# Editing a minibinder against a bacterial mRNA interferase

The target was a bacterial mRNA interferase, with this sequence: MKEDWIYKRGDLYYANLNPYFGSEQGGTRPVLVLQNNVGNFFCPTLIVAPLTSKWIKKKEQPTHYALESVPELGLKSVVLLEQIKTIDKRRVLSYIGRVSREEMRAIDDALQVSLDIHIPEEMEAP

The starting design was a 71-residue helical minibinder: SEEERLKRRLVKYIDSMDEEEAKIFLLQAYEQVSSLILTVLEAAKEVSKSNPGFPNLGAYAEELLEKVRAQ

Computed backbone of the complex, before any changes:
């Protein structure tokens, strides 16, 4: 049952993103969970980025990341970090797999570019 | 009680992590959900006592608890 799924940052799920408008990535597709785990536990919603397998090699964008650590995807897929969105947990259809920690660190870099976020090193201290 | 039900859910959630993830979760909960932090820390201590995969989580939870009490 999808109510019994334990959502964690880095998880991949198929989700229904319909309806959508214009250039939004819609339809039933894989999404990557980007929300922190406090949000994943306490909120009825998830913050996600959609994946696409229809990417074009010559279009190199700093906000795209091609996943390599999830063989369960079956097709080479790209995370679109410029198209993050909030979805209700009820949109989730099935679990796919989980992105490795190494790839999630690279995805974090692309997410920071997409959102114009800069994190000074000294802010990591208690 | 609602608090015991929440604690049960938190134990299951934390137990589904590895210890590094669990420590990050505790710190983020400490920063973000101050009204519920005591329940989160108690759940973490329970996981540490019952699961040998979390040898340091209980000590970390106590460290955060001391910071809560100092405020």
């Amino acid at each position: 049952m999808k109510e019994d799924w334990i959502y964690k940052r880095g998880d991949l799920y198929y989700a229904n993103l319909n309806p959508y408008f214009g250039s939004e990535q819609g339809g039933t597709r894989p999404v990557l969970v980007l929300q922190n785990n406090v949000g994943n536990f306490f909120c009825p919603t998830l913050i996600v980025a959609p994946l696409t397998s229809k990417w074009i090699k010559k279009k190199e964008q700093p906000t795209h990341y091609a996943l390599e650590s999830v063989p369960e995807l079956g097709l080479k897929s790209v995370v679109l970090l410029e198209q993050i969105k909030t979805i209700d947990k009820r949109r989730v259809l099935s679990y796919i797999g989980r992105v490795s920690r190494e790839e999630m660190r690279a995805i974090d870099d692309a997410l920071q570019v997409s959102l114009d976020i800069h994190i000074p090193e000294e802010m990591e201290a208690p | 009680s609602e608090e015991e039900r929440l604690k049960r859910r938190l134990v299951k959630y934390i137990d589904s992590m590895d210890e590094e993830e669990a420590k990050i979760f505790l710190l983020q909960a400490y920063e973000q959900v101050s009204s519920l932090i005591l329940t989160v820390l108690e759940a973490a201590k329970e996981v540490s006592k019952s699961n040998p995969g979390f040898p340091n989580l209980g000590a970390y939870a106590e460290e955060l608890l001391e910071k809560v009490r100092a405020q």

The site combined a helical stretch of the target, bearing Asn37, Val38, Phe41 and Phe42, with a loop bearing Ile6, Tyr7 and Lys8. The target's Arg98 and Arg101 added positive charge. The binder's first helix lay against the loop and Phe41, its second against Asn37, Val38 and the arginines, and its third against Phe42.

All the structures and outcomes here are computed predictions, and none was measured in an experiment. Each mutant was made from, and compared with, the best binder so far, called the working design.

## L10I, Y13K and Q28T

The first mutant, combining L10I, Y13K and Q28T, ranked far worse than the start. In the binder's first helix, Leu10 had rested on the target's Phe41. Nearby, binder Tyr13 had nestled among target Ile6, Lys8, Asn37 and Phe41, hydrogen bonding to the backbone of Tyr7 and to both the backbone and side chain of Asn37. Gln28, in the binder's second helix, had touched target Asn36.

The mutant could not be placed reliably on the target. Losing the tyrosine was a plausible cause, though the edits were not separated.

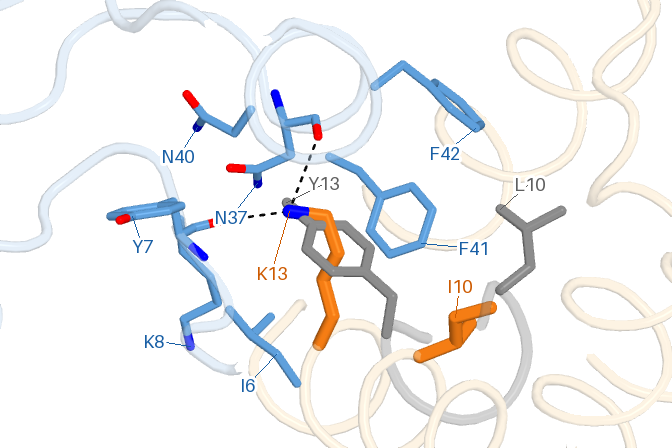
Y13K and L10I, with old side chains in gray, new ones in orange, and target residues including Ile6, Asn37 and Phe41 in blue. Each close-up shows one of several predicted models, with close polar atoms joined by dashes; some don't hold up in repeat predictions, and the text doesn't count them.

## Y13D

On its own, Y13D came out far behind in the prediction. No dependable binding position emerged. Aspartate is short and charged, so it probably could neither cover the surface under the tyrosine ring nor reach the same hydrogen bond partners.

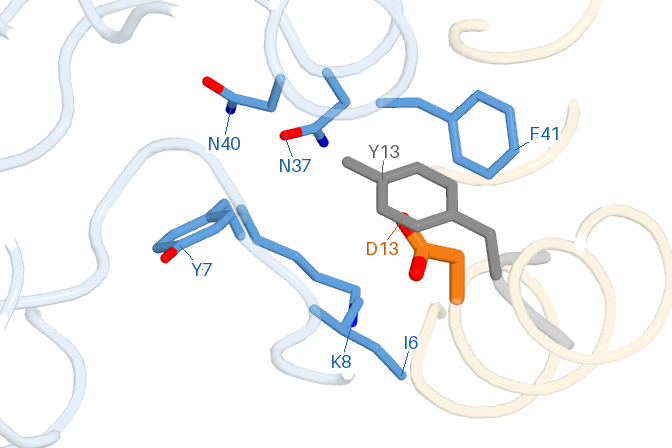
Y13D beside the target's Ile6, Tyr7, Lys8, Asn37 and Phe41.

## R9Y, D18N and F25A

With R9Y, D18N and F25A, the modelled interaction got much weaker. The binder's Arg9 had leaned on target Phe41, its loop residue Asp18 had formed a salt bridge with target Arg101, and its second-helix Phe25 had covered target Asn37 and Val38. The new arrangement was uncertain. Asparagine gives up a charge and alanine an entire ring, and either loss, or the new tyrosine, could have contributed.

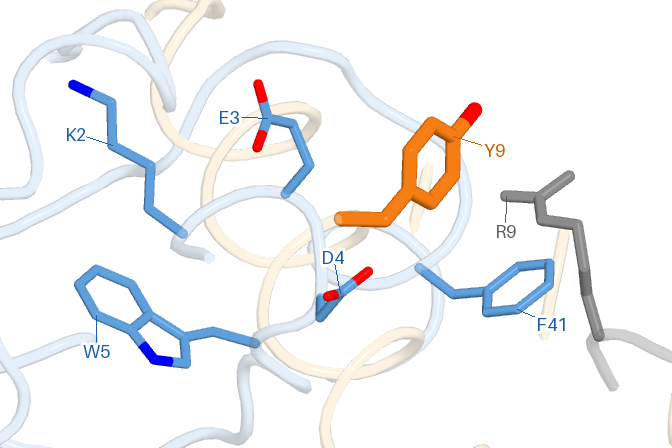
R9Y near target Asp4, Trp5 and Phe41, with the mutant overlaid on the working design's pose.

## L10A, I24E and Q32M

Together, L10A, I24E and Q32M made a poorer predicted binder. Binder Leu10 had met target Phe41 and binder Gln32 had met target Val38, while Ile24, in the binder's second helix, had no consistent partner. Trimming leucine to alanine may have uncovered part of the phenylalanine, but the mutant's placement was too doubtful to tell.

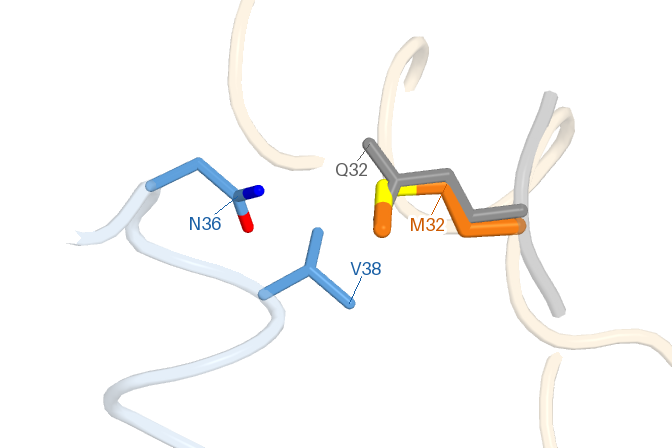
Q32M next to the target's Asn36 and Val38.

## A29Q

The single edit A29Q ranked worse. Ala29, in the binder's second helix, had only grazed target Val38, and with glutamine there the complex had no trustworthy geometry. The longer, polar side chain may have lacked room beside this hydrophobic surface.

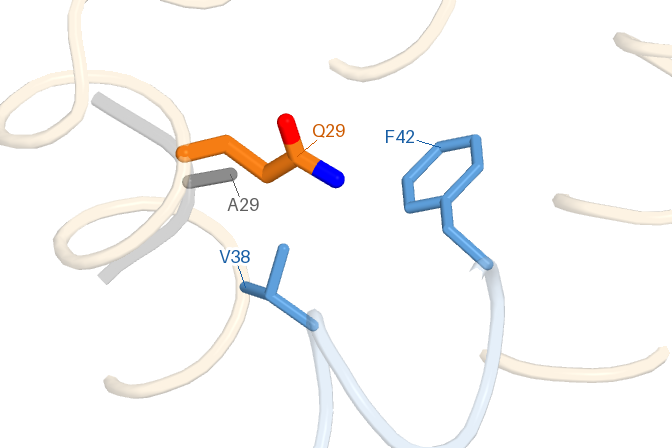
A29Q with the target's Val38 and Phe42.

## D18E, E21R and F25L

A mutant carrying D18E, E21R and F25L fell far behind in the prediction. The binder's Asp18 and Glu21 had paired with target Arg101 and Arg98, respectively, and binder Phe25 had lain over target Asn37 and Val38. The new contacts could not be established. Putting a positive charge near arginines was a likely liability, although the longer acid and the missing ring may also have mattered.

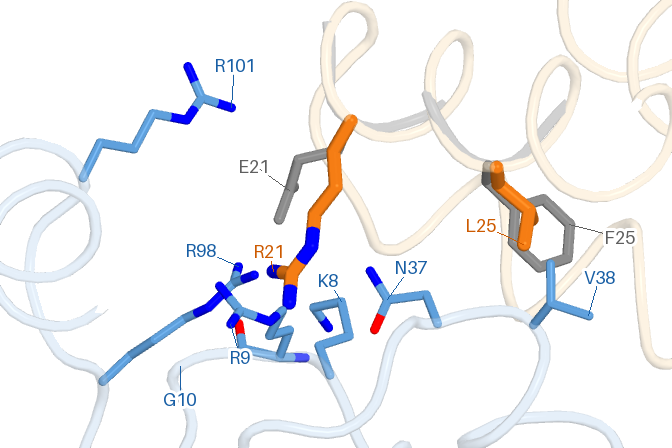
E21R and F25L superimposed on the working design's pose, with target Asn37, Val38, Arg98 and Arg101.

## Y13L

Y13L weakened the modelled interaction, though less severely than Y13D had. The binder again had no reliable position. Leucine might preserve some of the tyrosine's hydrophobic contact with target Ile6 and Phe41, but its side chain cannot hydrogen bond to Tyr7 or Asn37. The starting sequence remained the working design.

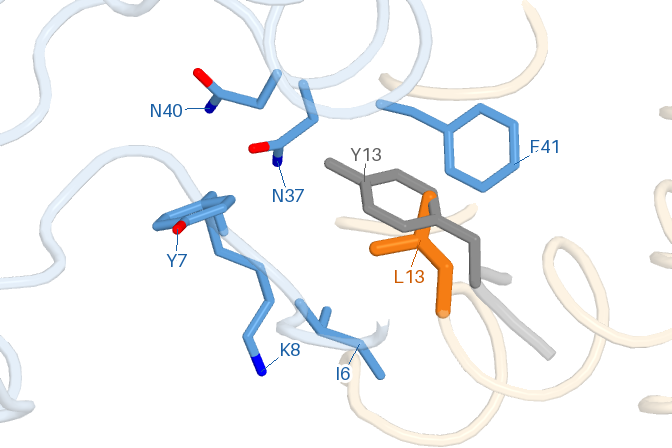
Y13L among the target's Ile6, Tyr7, Asn37 and Phe41.

## L27N

L27N ranked better and was carried forward. Neither leucine nor asparagine at this second-helix position made lasting contact with the target. Elsewhere, binder Arg9 gained a salt bridge with target Asp4. The edit may have shifted how the helices sat, but no contact of its own explained the gain.

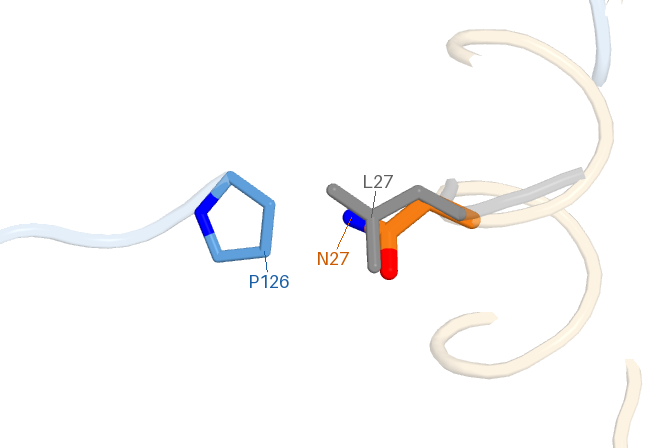
L27N with the target's Pro126.

## L6I, R9K and T39L

Adding L6I, R9K and T39L to the new working design gave a poorer predicted binder. In the binder's first helix, Leu6 had sat against target Phe41, whereas isoleucine only brushed it. Binder Lys9 still met that ring but lacked the arginine's salt bridge to target Asp4. Position 39, in the binder's third helix, had no steady partner before or after, and binder Val33 lost target Val38. Several small losses may have added up, even though two of the swaps were chemically conservative.

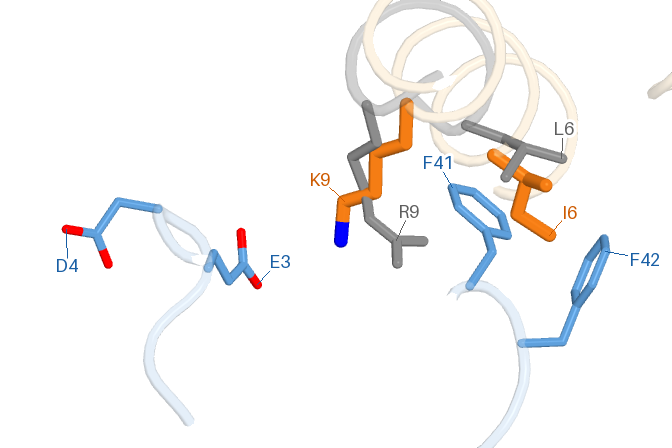
R9K and L6I near the target's Asp4, Phe41 and Phe42.

## R9K, E21D and F25N

The combination of R9K, E21D and F25N ranked far worse. It altered the binder's salt bridge partners for target Asp4 and Arg98, and replaced the ring over target Asn37 and Val38 with a small amide. No convincing docked arrangement remained. Every mutant that removed binder Phe25 had now fared very badly, which suggested that the ring mattered, although it was never changed alone.

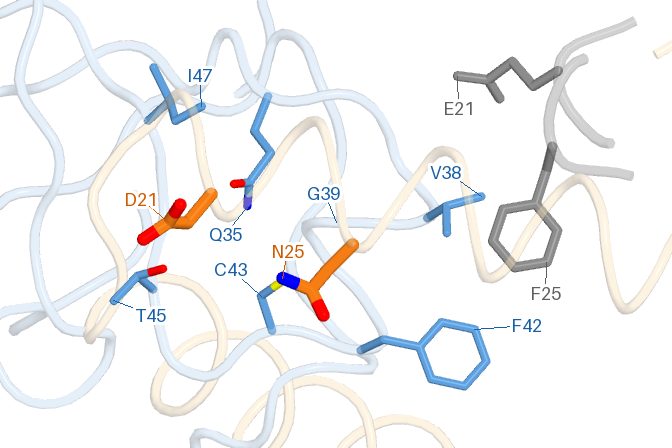
F25N and E21D laid onto the working design's pose, with target residues including Val38 and Phe42.

## S34N

S34N came out behind in the prediction. Neither side chain at this third-helix position engaged the target consistently, yet binder Arg9 lost its salt bridge to target Asp4, and binder Val33 slipped off target Val38. The effect was presumably indirect, perhaps through the loop leading into that helix.

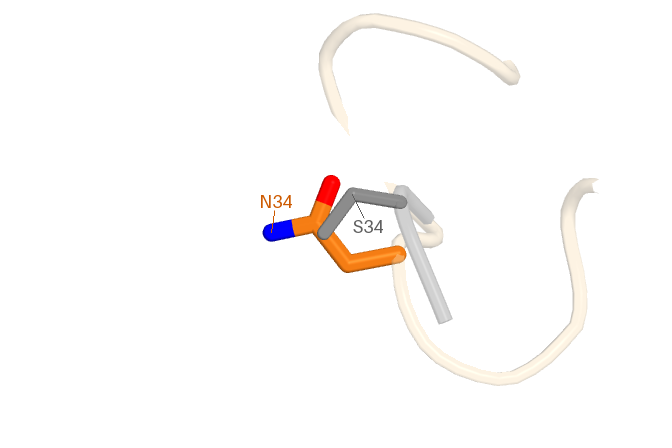
S34N, with no target residue near enough to show.

## L64I

With L64I, the modelled interaction got stronger, and the edit joined L27N in the working design. This position, in the binder's fourth helix, had no regular target contact in either form. Binder Lys12 recovered a contact with target Ile6 that it had made at the start, while binder Arg9 lost its bridge to target Asp4. That bridge was evidently dispensable here, though the reason for the gain was unclear.

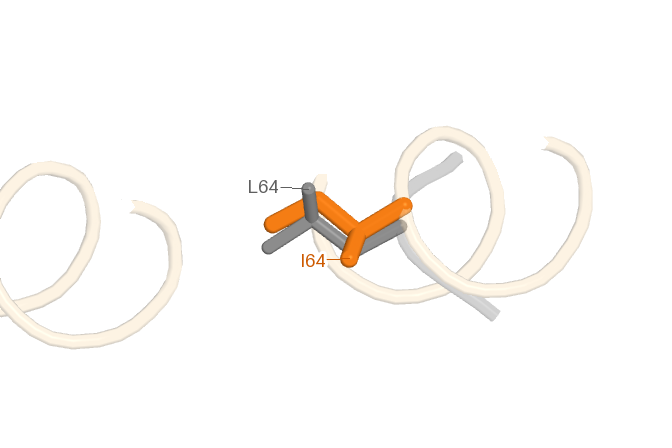
L64I, with no target residue in drawing range.

## S34N, L36D and F54K

S34N, L36D and F54K together produced a better predicted binder, and all three were kept. Leu36, in the binder's third helix, had lain against target Phe42, and aspartate continued to do so. Binder position 34 and loop position 54 had no steady target contacts before or after, and binder Val33 lost target Val38.

These contacts did not explain the result, since aspartate is an unlikely partner for an aromatic ring. S34N had ranked worse alone on an earlier working design, but its role in this combination could not be separated from the others.

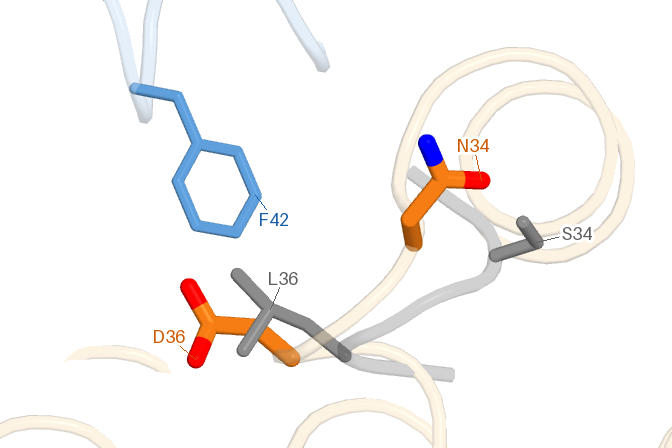
L36D and S34N with the target's Phe42.

## E21Y

E21Y ranked worse than the updated working design. Binder Glu21 had formed a salt bridge with target Arg98. Tyrosine instead lay against target Arg101 and hydrogen bonded to it, while binder Met17 lost touch with target Asn37. The neutral side chain's new contacts apparently did not make up for those losses.

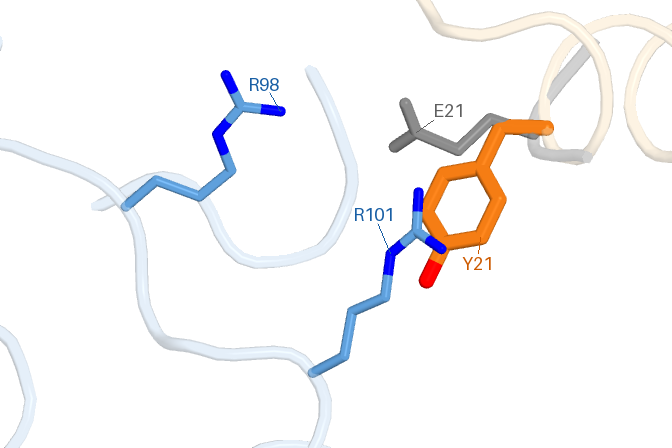
E21Y beside the target's Arg98 and Arg101.

## Q32M, V40I and S48A

The prediction was essentially unchanged by Q32M, V40I and S48A, so they were not kept. Binder Met32 retained the glutamine's contact with target Val38 and also reached Asn36. In the binder's third helix, Ile40 met target Phe42 as Val40 had, and position 48 stayed without a partner. Target Phe42 gained binder Asn34 as a neighbor and lost binder Val33, so the packing seemed rearranged with little net benefit.

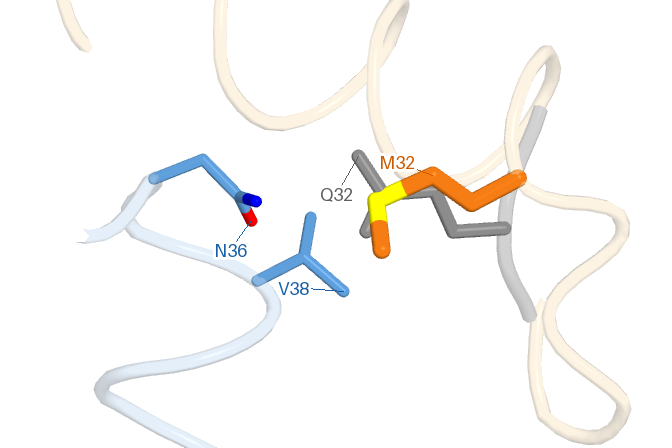
Q32M alongside the target's Asn36 and Val38.

## E21R

By itself, E21R made the modelled interaction much weaker. The salt bridge to target Arg98 gave way to a positive charge close to target Arg101. Binder Ser16 lost a hydrogen bond to target Lys8 and binder Met17 lost target Asn37, although binder Leu10 picked up target Phe42.

Electrostatics offered a consistent reading of this position. Relative to the negative glutamate, neutral tyrosine ranked worse and positive arginine far worse.

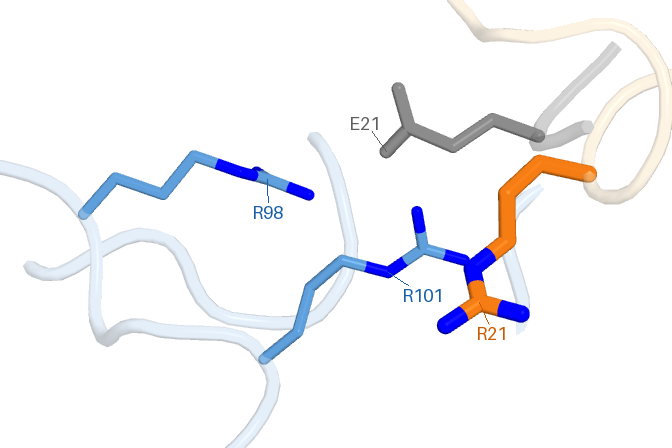
E21R with the target's Arg98 and Arg101.

## I24E, Q32M and K45E

The mutant with I24E, Q32M and K45E came out behind in the prediction. Binder Ile24 had lightly touched target Pro126, while glutamate found no stable partner. Binder Met32 again reached target Asn36 as well as Val38, and third-helix position 45 stayed out of the interface. Binder Ser16 lost a backbone hydrogen bond with target Lys8.

Because Q32M had been tolerated in another combination, the glutamates were the likelier cause, but neither was tested alone.

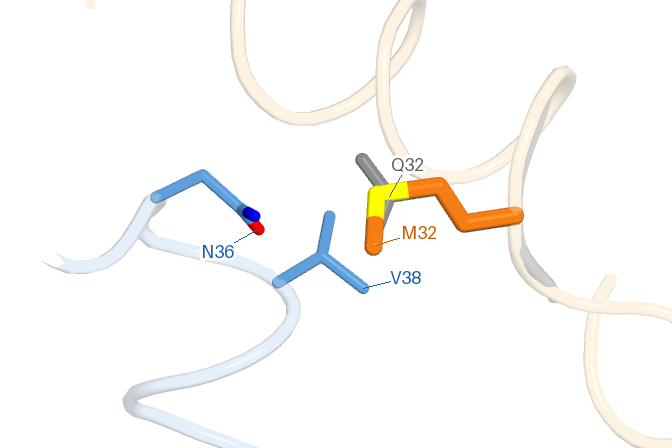
Q32M near the target's Asn36 and Val38.

## R8E

R8E ranked about the same and was not carried forward. This first-helix position had no steady target contact with either charge, which may be why the reversal was tolerated. Binder Lys12 lost its contact with target Ile6 at no evident cost.

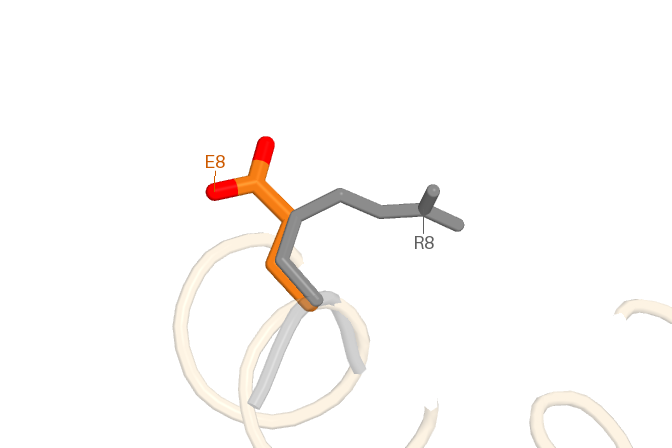
R8E, with no target residue close enough to appear.

## The final design

The best design carried L27N, S34N, L36D, F54K and L64I: SEEERLKRRLVKYIDSMDEEEAKIFLNQAYEQVNSDILTVLEAAKEVSKSNPGKPNLGAYAEEILEKVRAQ

It ranked far better than the start, and its interface was predicted with confidence. Of the edited residues, only Asp36 consistently touched the target.

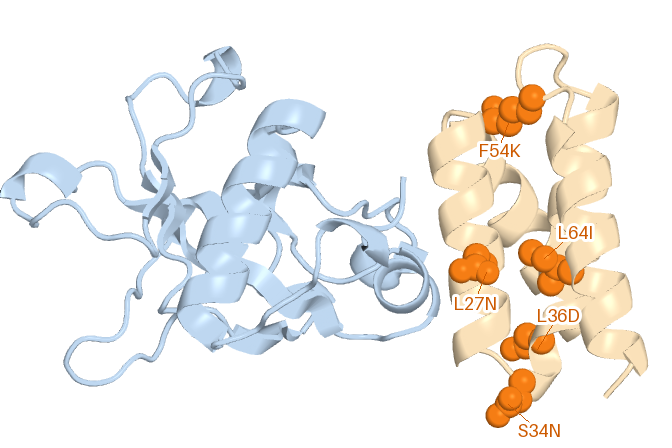
The whole final complex, with the target in pale blue, the binder in pale orange, and side chains that differ from the start as orange spheres.

## What this target wants from a binder

The predictions favored tyrosine at binder position 13, where one side chain could fit among target Ile6, Lys8, Asn37 and Phe41 and also form hydrogen bonds. Binder Lys12, Ser16 and Met17 extended that patch. They also favored negative charge facing target Arg98 and Arg101, most clearly glutamate at binder position 21, with Asp18 and Glu20 supplying further salt bridges.

The target's hydrophobic helix was best served by the cover it had in the final design: binder Leu6, Arg9 and Leu10 on target Phe41, binder Phe25 and Gln32 on target Val38, and binder Val33, Asp36 and Val40 on target Phe42. A small side chain appeared preferable at binder position 29, as did an aromatic ring at 25, though the latter rested on combined edits.

The predictions argued against replacing the binder's Tyr13, shrinking its Phe25, crowding position 29 or making position 21 positive. With those features preserved, they favored some edits outside the interface, such as L27N and L64I, whose benefit could not have been read from direct contacts.